Engineer: The target is a DUF306 domain-containing protein from Desulfomicrobium, possibly just one domain of it: MKKLILITIFACTALWGCVHADNKNIDTSLDLMDARILDTRWKLVELWGKPVAEVERYPFIQLHAKEGRISGFGGCNSFGGGYELKAGNRVRFTNMASTMMACPDMDSEQELFNVLSMTDNFACDGKTLALYKARMAPLARFEAVR

The starting design is an 88-residue minibinder: QFILDIRVMGPGTPKEAVKSLLDFLKDQGYDVPEKYKFTPLKNTGEPIPKSVEGDFDEQKDFIEEVLKNEDDSKDKDTSFRVEKLPKN

Predicted structure:
């Protein structure tokens, strides 16, 4: 009776070589590249081709897969809003709600909001994110923060 | 208690933006109440003497009505004060 149990264990070791199938679908992975923008904190590093200052409370955005919402910090105020994400790396940000604190330097925060309002597409490799309007130079660049 | 002034920017229906902001603040550890009072603010920061109390679902029709009635300053932001309700 115990001799029949030994046959089922050998099937598990044969599956080790099948993990490579996910690397063969580069064109299909372009639709999966849209998903890499989601659920990552994106630290703002560049606006309009100019580096932003390195600060402890850095500006960032995060697109949440759940409920299609965006949240972030503009450098002075926290904000939230919505996004629409479509195939071909197309994105639009809907209107934003922000806290109303006043800080000495608000310029980067205002420019980030302007960039979000203009954006219609992006490029993302999982470590970096760039936001674009049409075929222009990047409006803003971000780096992933874990 | 909890008192927060909010600015809504850009075109469209901002009810989801307000919810997104409040949920984000709650996730960051701020003591955001489940029910609150929404009071629209004039461009001067003065409260308009109309407000609605409740959670987001109870407030959404009021928020949409306030934003529909915005005048020639539509390119300006619309602002609200969010306050914790008194308990008794």
């Amino acid at each position: 009776m115990k001799k029949l149990i030994l046959i089922t264990i050998f099937a598990c070791t044969a599956l080790w070589g099948c993990v490579h199938a996910d690397n063969k679908n580069i064109d299909t992975s372009l639709d999966l590249m849209d998903a890499r923008i989601l659920d990552t904190r994106w630290k703002l590093v560049e606006l309009w081709g100019k580096p932003v200052a390195e600060v402890e409370r850095y500006p960032f955005i995060q697109l949440h897969a759940k409920e299609g919402r965006i949240s972030g910090f503009g450098g002075c105020n926290s904000f939230g809003g919505g996004y629409e994400l479509k195939a071909g790396n197309r994105v639009r940000f809907t209107n934003m709600a922000s806290t109303m604190m006043a800080c000495p330097d608000m310029d980067s925060e205002q420019e980030l909001f302007n960039v979000l309002s203009m954006t219609d597409n992006f490029a993302c490799d999982g470590k970096t994110l760039a936001l674009y309007k049409a075929r222009m130079a990047p409006l803003a660049r971000f780096e992933a923060v874990r | 208690q909890f008192i927060l002034d909010i600015r809504v920017m850009g075109p469209g229906t901002p009810k989801e933006a307000v919810k997104s902001l409040l949920d984000f603040l709650k996730d960051q550890g701020y003591d955001v109440p489940e029910k609150y009072k929404f009071t629209p603010l004039k461009n001067t920061g003065e409260p308009i003497p109309k407000s609605v109390e409740g959670d987001f679902d109870e407030q959404k029709d009021f928020i949409e009505e306030v934003l529909k009635n915005e005048d020639d300053s539509k390119d300006k932001d619309t602002s609200f004060r969010v306050e914790k309700l008194p308990k008794n």

Where do they meet?

Analyst: Every structure and binding verdict here comes from computation, not experiment. The site centres on two stretches of the target, S78 to G82 and F93 to M100, both mostly strand, along with R69 and the helical residues Q110 and F113. In the binder's first strand, D5, R7 and M9 form backbone hydrogen bonds with target M100, S98 and M96, respectively. Its first helix lays A17, S20, L21 and F24 against the target's strands.

Engineer: Binder A17, in that helix, touches target N95, M96 and A97. Does A17F bind better or worse than the start?

Analyst: Neither; predicted binding is about the same. The ring keeps target N95 and reaches G81 and G82, while binder S20 loses its hydrogen bond to the target's G81 backbone. The gains and losses may cancel. The start remains the working design.

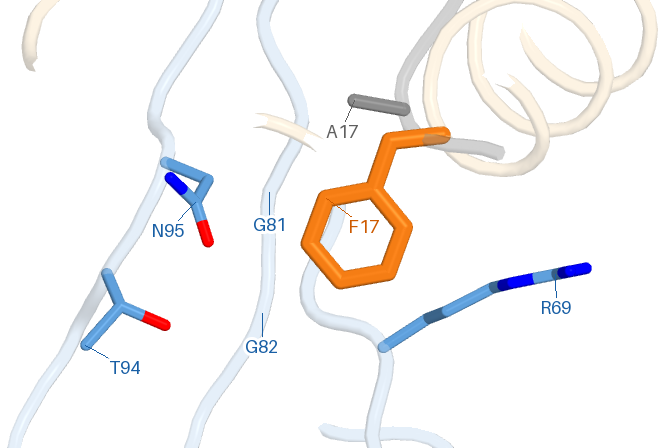
A17F near target G81, G82 and N95, with the old binder laid onto the new pose, the old side chain gray, the new one orange and target residues blue. In every panel, a dashed line is a polar contact in that particular model; the text counts only contacts that most of the models share.

Engineer: Binder M9 pairs with target M96 and rests against M96 and F113. Is M9F a favourable replacement?

Analyst: It is predicted to be neutral and is not kept. Phenylalanine preserves those contacts and adds target A97, while the binder's helix sheds some of its own. Either hydrophobic side chain seems able to cover this patch.

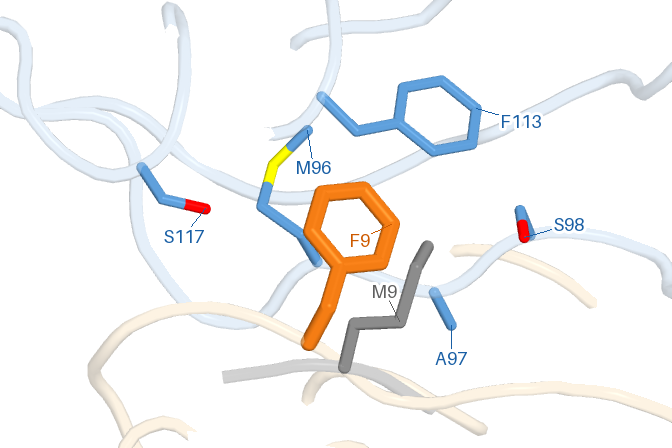
M9F beside target M96, A97 and F113.

Engineer: Binder P11, in a loop, grazes target N95, and L21 lies against target S78, F79 and A97 to T99. Does P11E+L21I outperform the working design?

Analyst: No, it is predicted to underperform. E11 makes a backbone hydrogen bond with target N95, but I21 loses target S98 and T99. Isoleucine branches closer to the backbone and may fit this surface less well, though either replacement could be responsible.

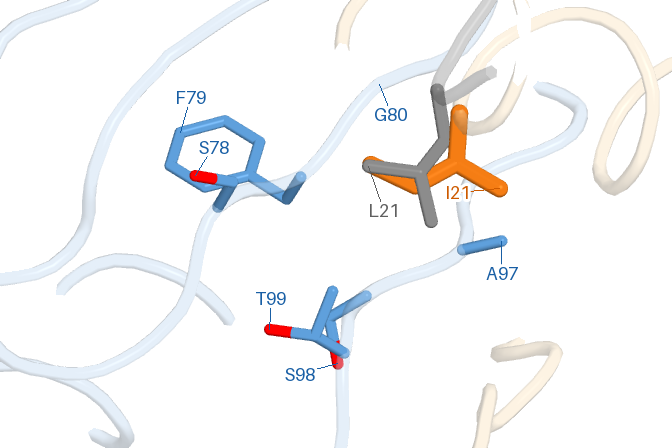
L21I among target S78, F79 and A97 to T99.

Engineer: Binder L25, on the helix, only brushes target S78 and T99. Is the binder improved by L25V?

Analyst: It appears not; predicted binding hardly changes. Valine brushes the same residues, so shortening this peripheral side chain probably gives up little.

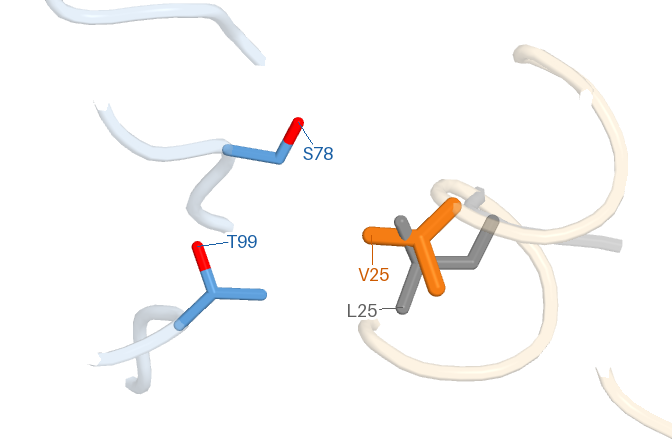
L25V near target S78 and T99.

Engineer: Binder I6, in the first strand, has faint contact with target S98 and M100. What is the expected effect of I6H?

Analyst: It is expected to diminish binding greatly. The mutant cannot be placed reliably on the target, so there are no new contacts to interpret. A polar ring might disturb the strand between the pairing residues D5 and R7, but that is conjecture.

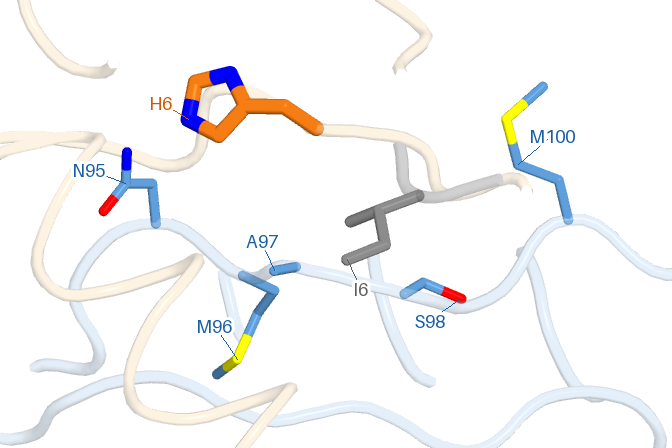
I6H laid onto the earlier design's pose, near target M96, S98 and M100.

Engineer: Neither binder F2, in the first strand, nor D27, on the helix, touches the target consistently. Is F2K+D27E better or worse?

Analyst: Better; predicted binding improves, and this becomes the working design. E27 forms a salt bridge with target R69, plausibly because glutamate reaches one carbon farther, while K2 stays off the interface. Binder G10 and P11 gain hydrogen bonds to target N95, although D5 loses its pairing with target M100. The salt bridge is an appealing explanation, but neither replacement is tested alone.

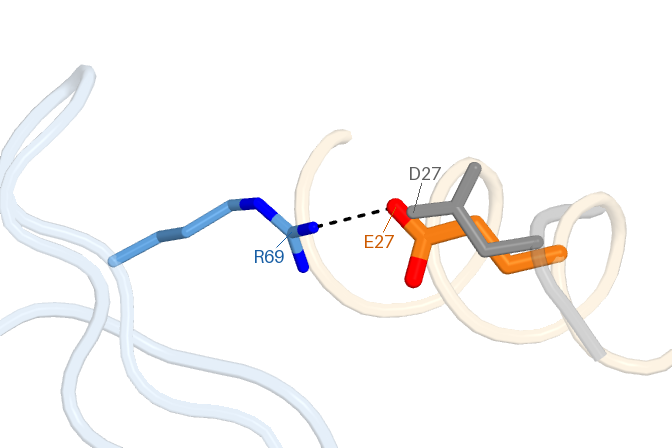
D27E with target R69.

Engineer: Binder M9 still touches target M96 and F113, and loop residue D75 has no lasting target contact. Is M9F+D75E favourable?

Analyst: No, the prediction is unfavourable. F9 again adds target A97, and E75 finds no partner. Binder D5 regains target M100, while the contacts of G10, P11 and P14 with target N95 are lost or rearranged. That may matter, but M9F alone is neutral in the starting design, so the cause is unclear.

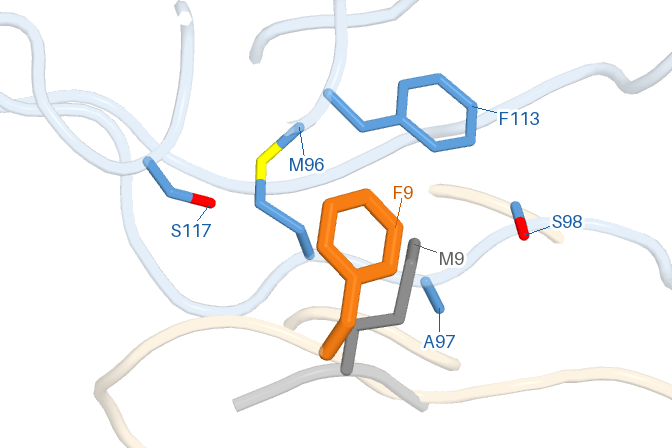
M9F with target M96, A97, F113 and S117.

Engineer: Binder A17 now rests only against target M96. Does A17T outperform the working design?

Analyst: Yes, it is predicted to, and it is carried forward with F2K+D27E. T17 hydrogen-bonds to target R69 and the N95 backbone and touches A97, and binder D5 pairs with target M100 again. A small hydroxyl-bearing side chain seems to suit these polar neighbours, although the restored strand pairing may also contribute.

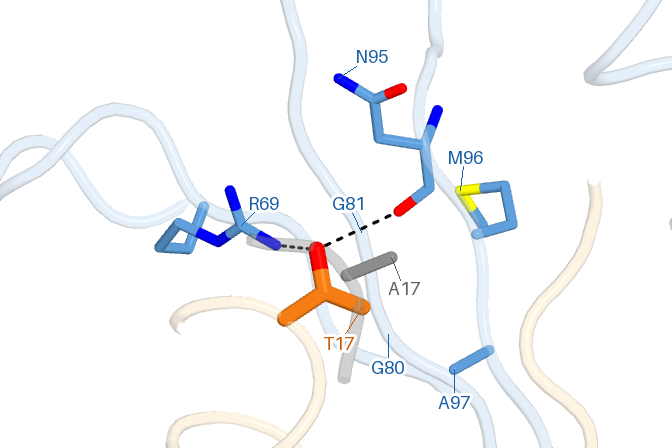
A17T among target R69, N95, M96 and A97.

Engineer: Binder T17 has those bonds to target R69 and N95, while F24 touches target F60, S71, G72 and S78. Does T17W+F24M improve things?

Analyst: It appears not; modelled binding stays level. The binder shifts, with W17 against target N95 and M24 against target F79 and S98. The threonine's hydrogen bonds go, but binder R7 gains one to target Q110 and P11 one to target N95, which may compensate.

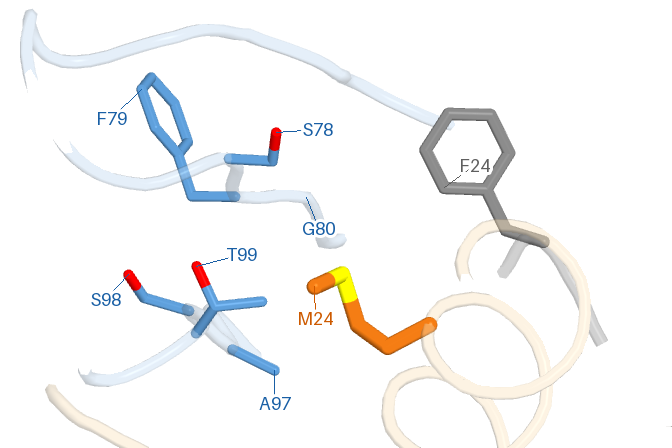
F24M near target F79 and S98, with the old binder laid onto the new pose.

Engineer: On the binder's helix, L25 now leans on target T99 and Q28 skims target S78. What should I expect from L25Y+Q28A?

Analyst: A large predicted loss of binding. No dependable bound arrangement emerges, so contacts cannot explain it. Tyrosine may be too bulky where the smaller valine is tolerated, but removing the glutamine side chain could matter too.

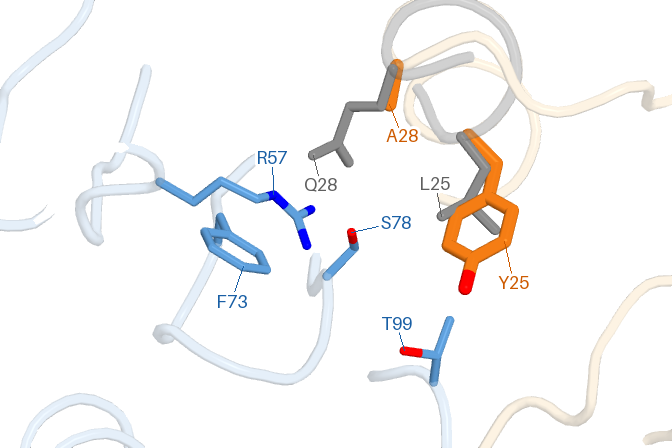
L25Y+Q28A near target R57, F73, S78 and T99.

Engineer: Binder I6 currently sits against target T99. Does I6Q bind better or worse?

Analyst: Neither; the prediction is about the same. The pose moves, leaving Q6 in light contact with target S98 to M100, and binder R7 gains a hydrogen bond to target Q110. Since flexible glutamine is tolerated, histidine's problem is more likely shape than polarity alone.

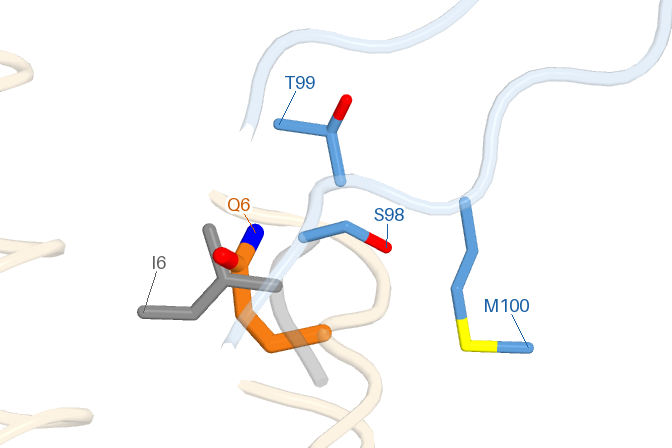
I6Q beside target S98, T99 and M100.

Engineer: With binder I6 still against target T99, and helix residue S20 just reaching target R69, is I6V+S20D favourable?

Analyst: No, it is computed to be unfavourable. V6 only skims target A97 to M100. D20 makes a salt bridge with target R69 but also comes close to the negatively charged target E67. Repulsion may outweigh the bridge, or the shorter valine may cost packing; this mutant cannot separate the two.

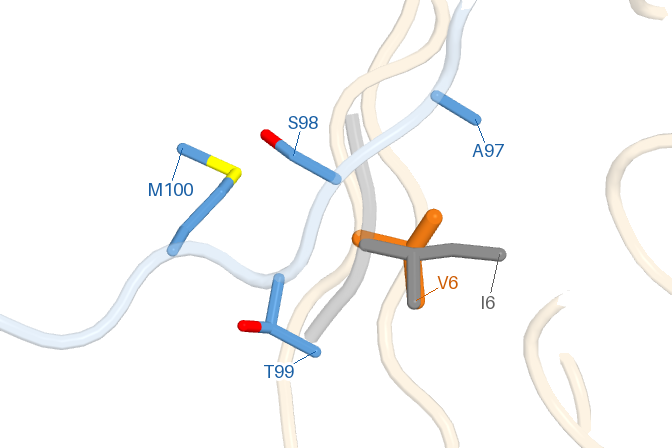
I6V alongside target A97 to M100.

Engineer: Binder M9 pairs with and touches target M96, and L21 contacts target F79, A97 and S98. Does M9L+L21Q outperform the working design?

Analyst: No, it is predicted to underperform by a wide margin. L9 keeps the methionine's contacts. Q21 retains target F79 and A97 and hydrogen-bonds to the G80 backbone, but loses S98. I suspect that partly burying a polar amide costs more than that bond repays, though M9L may share the blame.

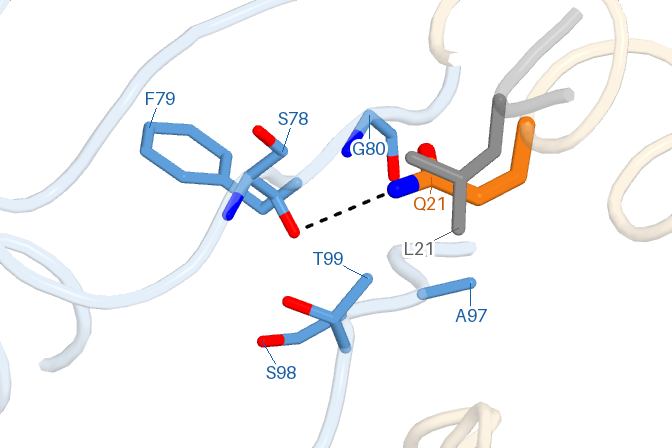
L21Q among target F79, G80, A97 and S98.

Engineer: Binder R7 pairs with target S98 and touches M100, while T17 bonds to target R69 and N95 and touches A97. Is the binder improved by R7H+T17V?

Analyst: Apparently not; predicted binding is much the same. H7 keeps the arginine's contacts, as suits a pairing made through the backbone. V17 trades the threonine's contacts for target G81. Losing those hydrogen bonds at no evident net cost suggests that they are not the whole explanation for threonine's advantage over alanine.

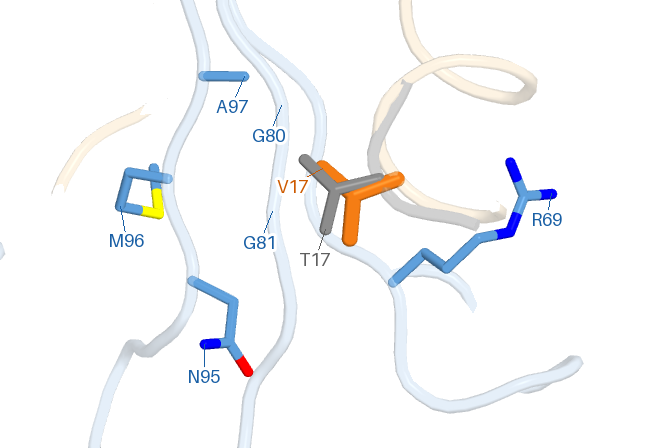
T17V near target R69, G81 and N95.

Engineer: Binder P33 and D75 both lie in loops without persistent target contact. What is the expected effect of P33S+D75E?

Analyst: It is expected to enhance binding, and both replacements join the working design. Neither new residue engages the target, but the pose shifts. Binder L4, M9 and P11 gain target T99, A97 and T94, respectively, while binder T13 and P14 leave target N95. Replacing proline may free the loop and let the binder settle differently, but the contacts do not establish a cause or say which replacement helps.

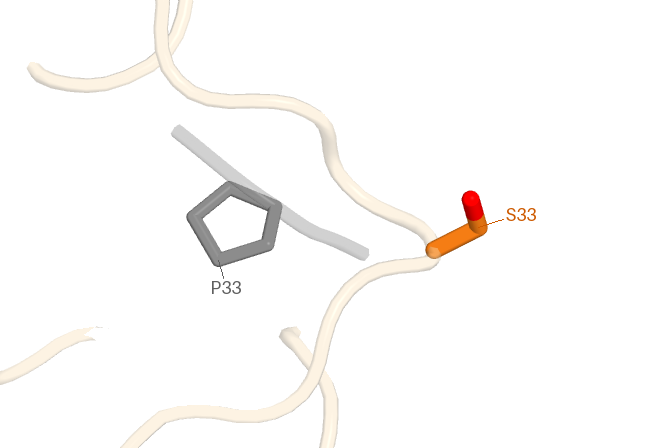
P33S with the old binder laid onto the new pose and no target residue close enough to draw.

Engineer: In this pose, binder I6 only grazes target S98 and M100. Is I6L better or worse?

Analyst: About the same in the prediction, so isoleucine stays. Leucine reaches target T99, while binder M9 and P11 lose target A97 and T94. It looks like an even exchange of packing.

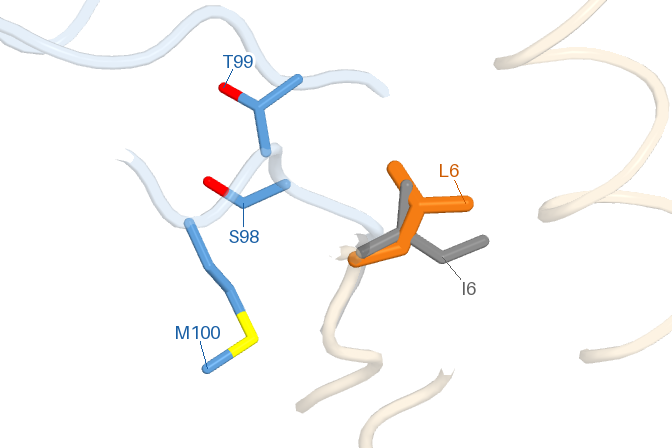
I6L next to target S98, T99 and M100.

Engineer: Binder L21 now has only slight contact with target A97. Is L21Y favourable?

Analyst: No, it is predicted to be strongly unfavourable. Y21 holds no consistent contact with the target, and losing so light a touch hardly explains the drop. Leucine may help seat the binder's helix in a way that a large ring with a polar tip cannot.

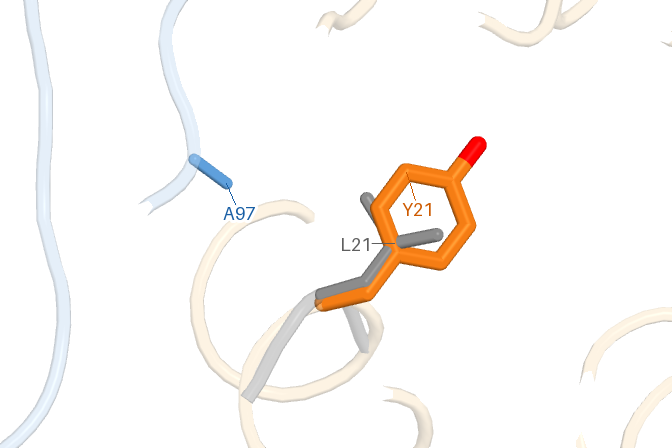
L21Y near target A97.

Engineer: Binder T17 now hydrogen-bonds just to target N95. Does T17N outperform the working design?

Analyst: Yes, in the prediction it does, and it becomes the working design. N17 also bonds to target N95, and the backbones of binder G10 and P11 gain hydrogen bonds to that same residue. Asparagine's amide can both donate and accept, and its geometry may support this wider network.

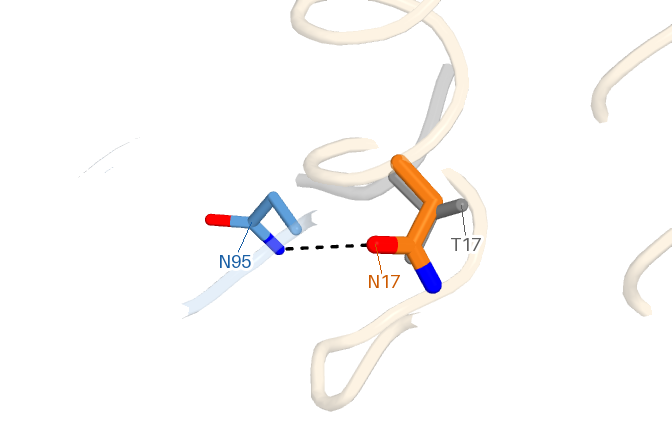
T17N with target N95.

Engineer: On the binder's helix, E16 brushes target N95, and F24 now covers target S78 to G80 and A97 to T99. Is the binder improved by E16D+F24K?

Analyst: It appears not; predicted binding worsens sharply. D16 sits against target N95. K24 hydrogen-bonds to target S78 and touches F79 but gives up the rest of the ring's footprint, and binder G10 loses its backbone pairing with target N95 and M96. A slender, charged lysine is probably a poor cover for this surface, though its effect is not isolated from E16D.

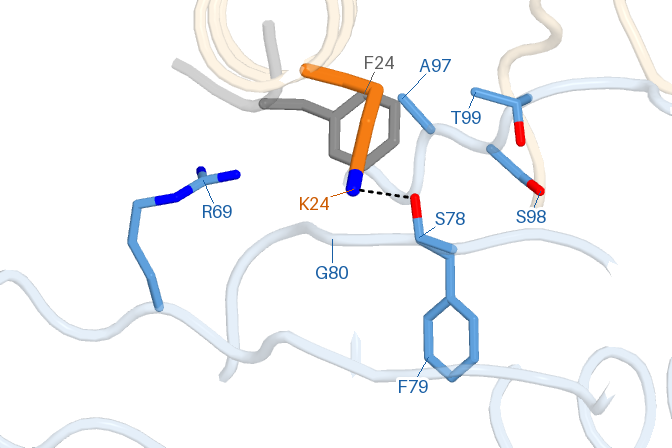
F24K over target S78 to G80 and A97 to T99.

Engineer: Which design comes out best overall?

Analyst: The one carrying F2K+A17N+D27E+P33S+D75E relative to the start: QKILDIRVMGPGTPKENVKSLLDFLKEQGYDVSEKYKFTPLKNTGEPIPKSVEGDFDEQKDFIEEVLKNEDDSKEKDTSFRVEKLPKN

It is predicted to bind far better than the starting design, and its interface is modelled with confidence.

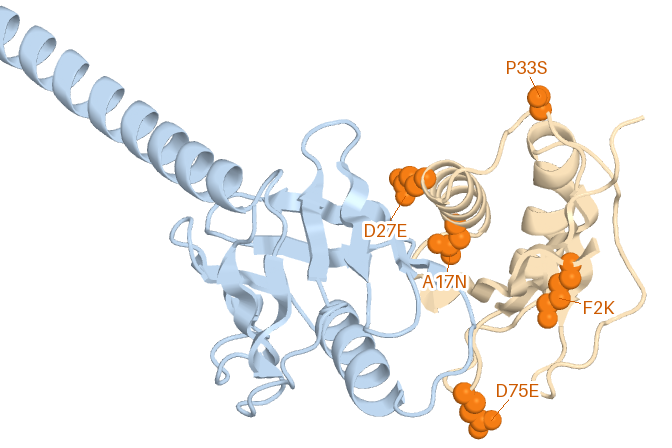
The whole final complex, with the target pale blue, the binder pale orange and side chains that differ from the start as orange spheres.

Engineer: What does this target want from a binder?

Analyst: The predictions favour a strand that pairs with the target's backbone from N95 to M100, through binder D5, R7, M9, G10 and the adjoining P11. Hydrophobic side chains reinforce it, with binder L4 on target T99 and M9 on target M96 and F113.

On the binder's helix, they favour a hydrophobic residue at 24, where phenylalanine spans both target strands and methionine is tolerated in one paired mutant. Polar contacts flank it: binder N17 bonds to target N95, binder S20 to target R69 and N95, and binder E27 forms a salt bridge with R69. Position 17 accepts many side chains, with asparagine faring best. Leucine is worth keeping at 21 even where it makes little target contact, since every mutant that replaces it fares worse.

The clearest things to avoid in the binder are histidine at 6 and tyrosine at 21. With less certainty, because each comes with a second replacement, the predictions also disfavour lysine at 24, glutamine or isoleucine at 21, tyrosine at 25, and an aspartate at 20 next to target E67.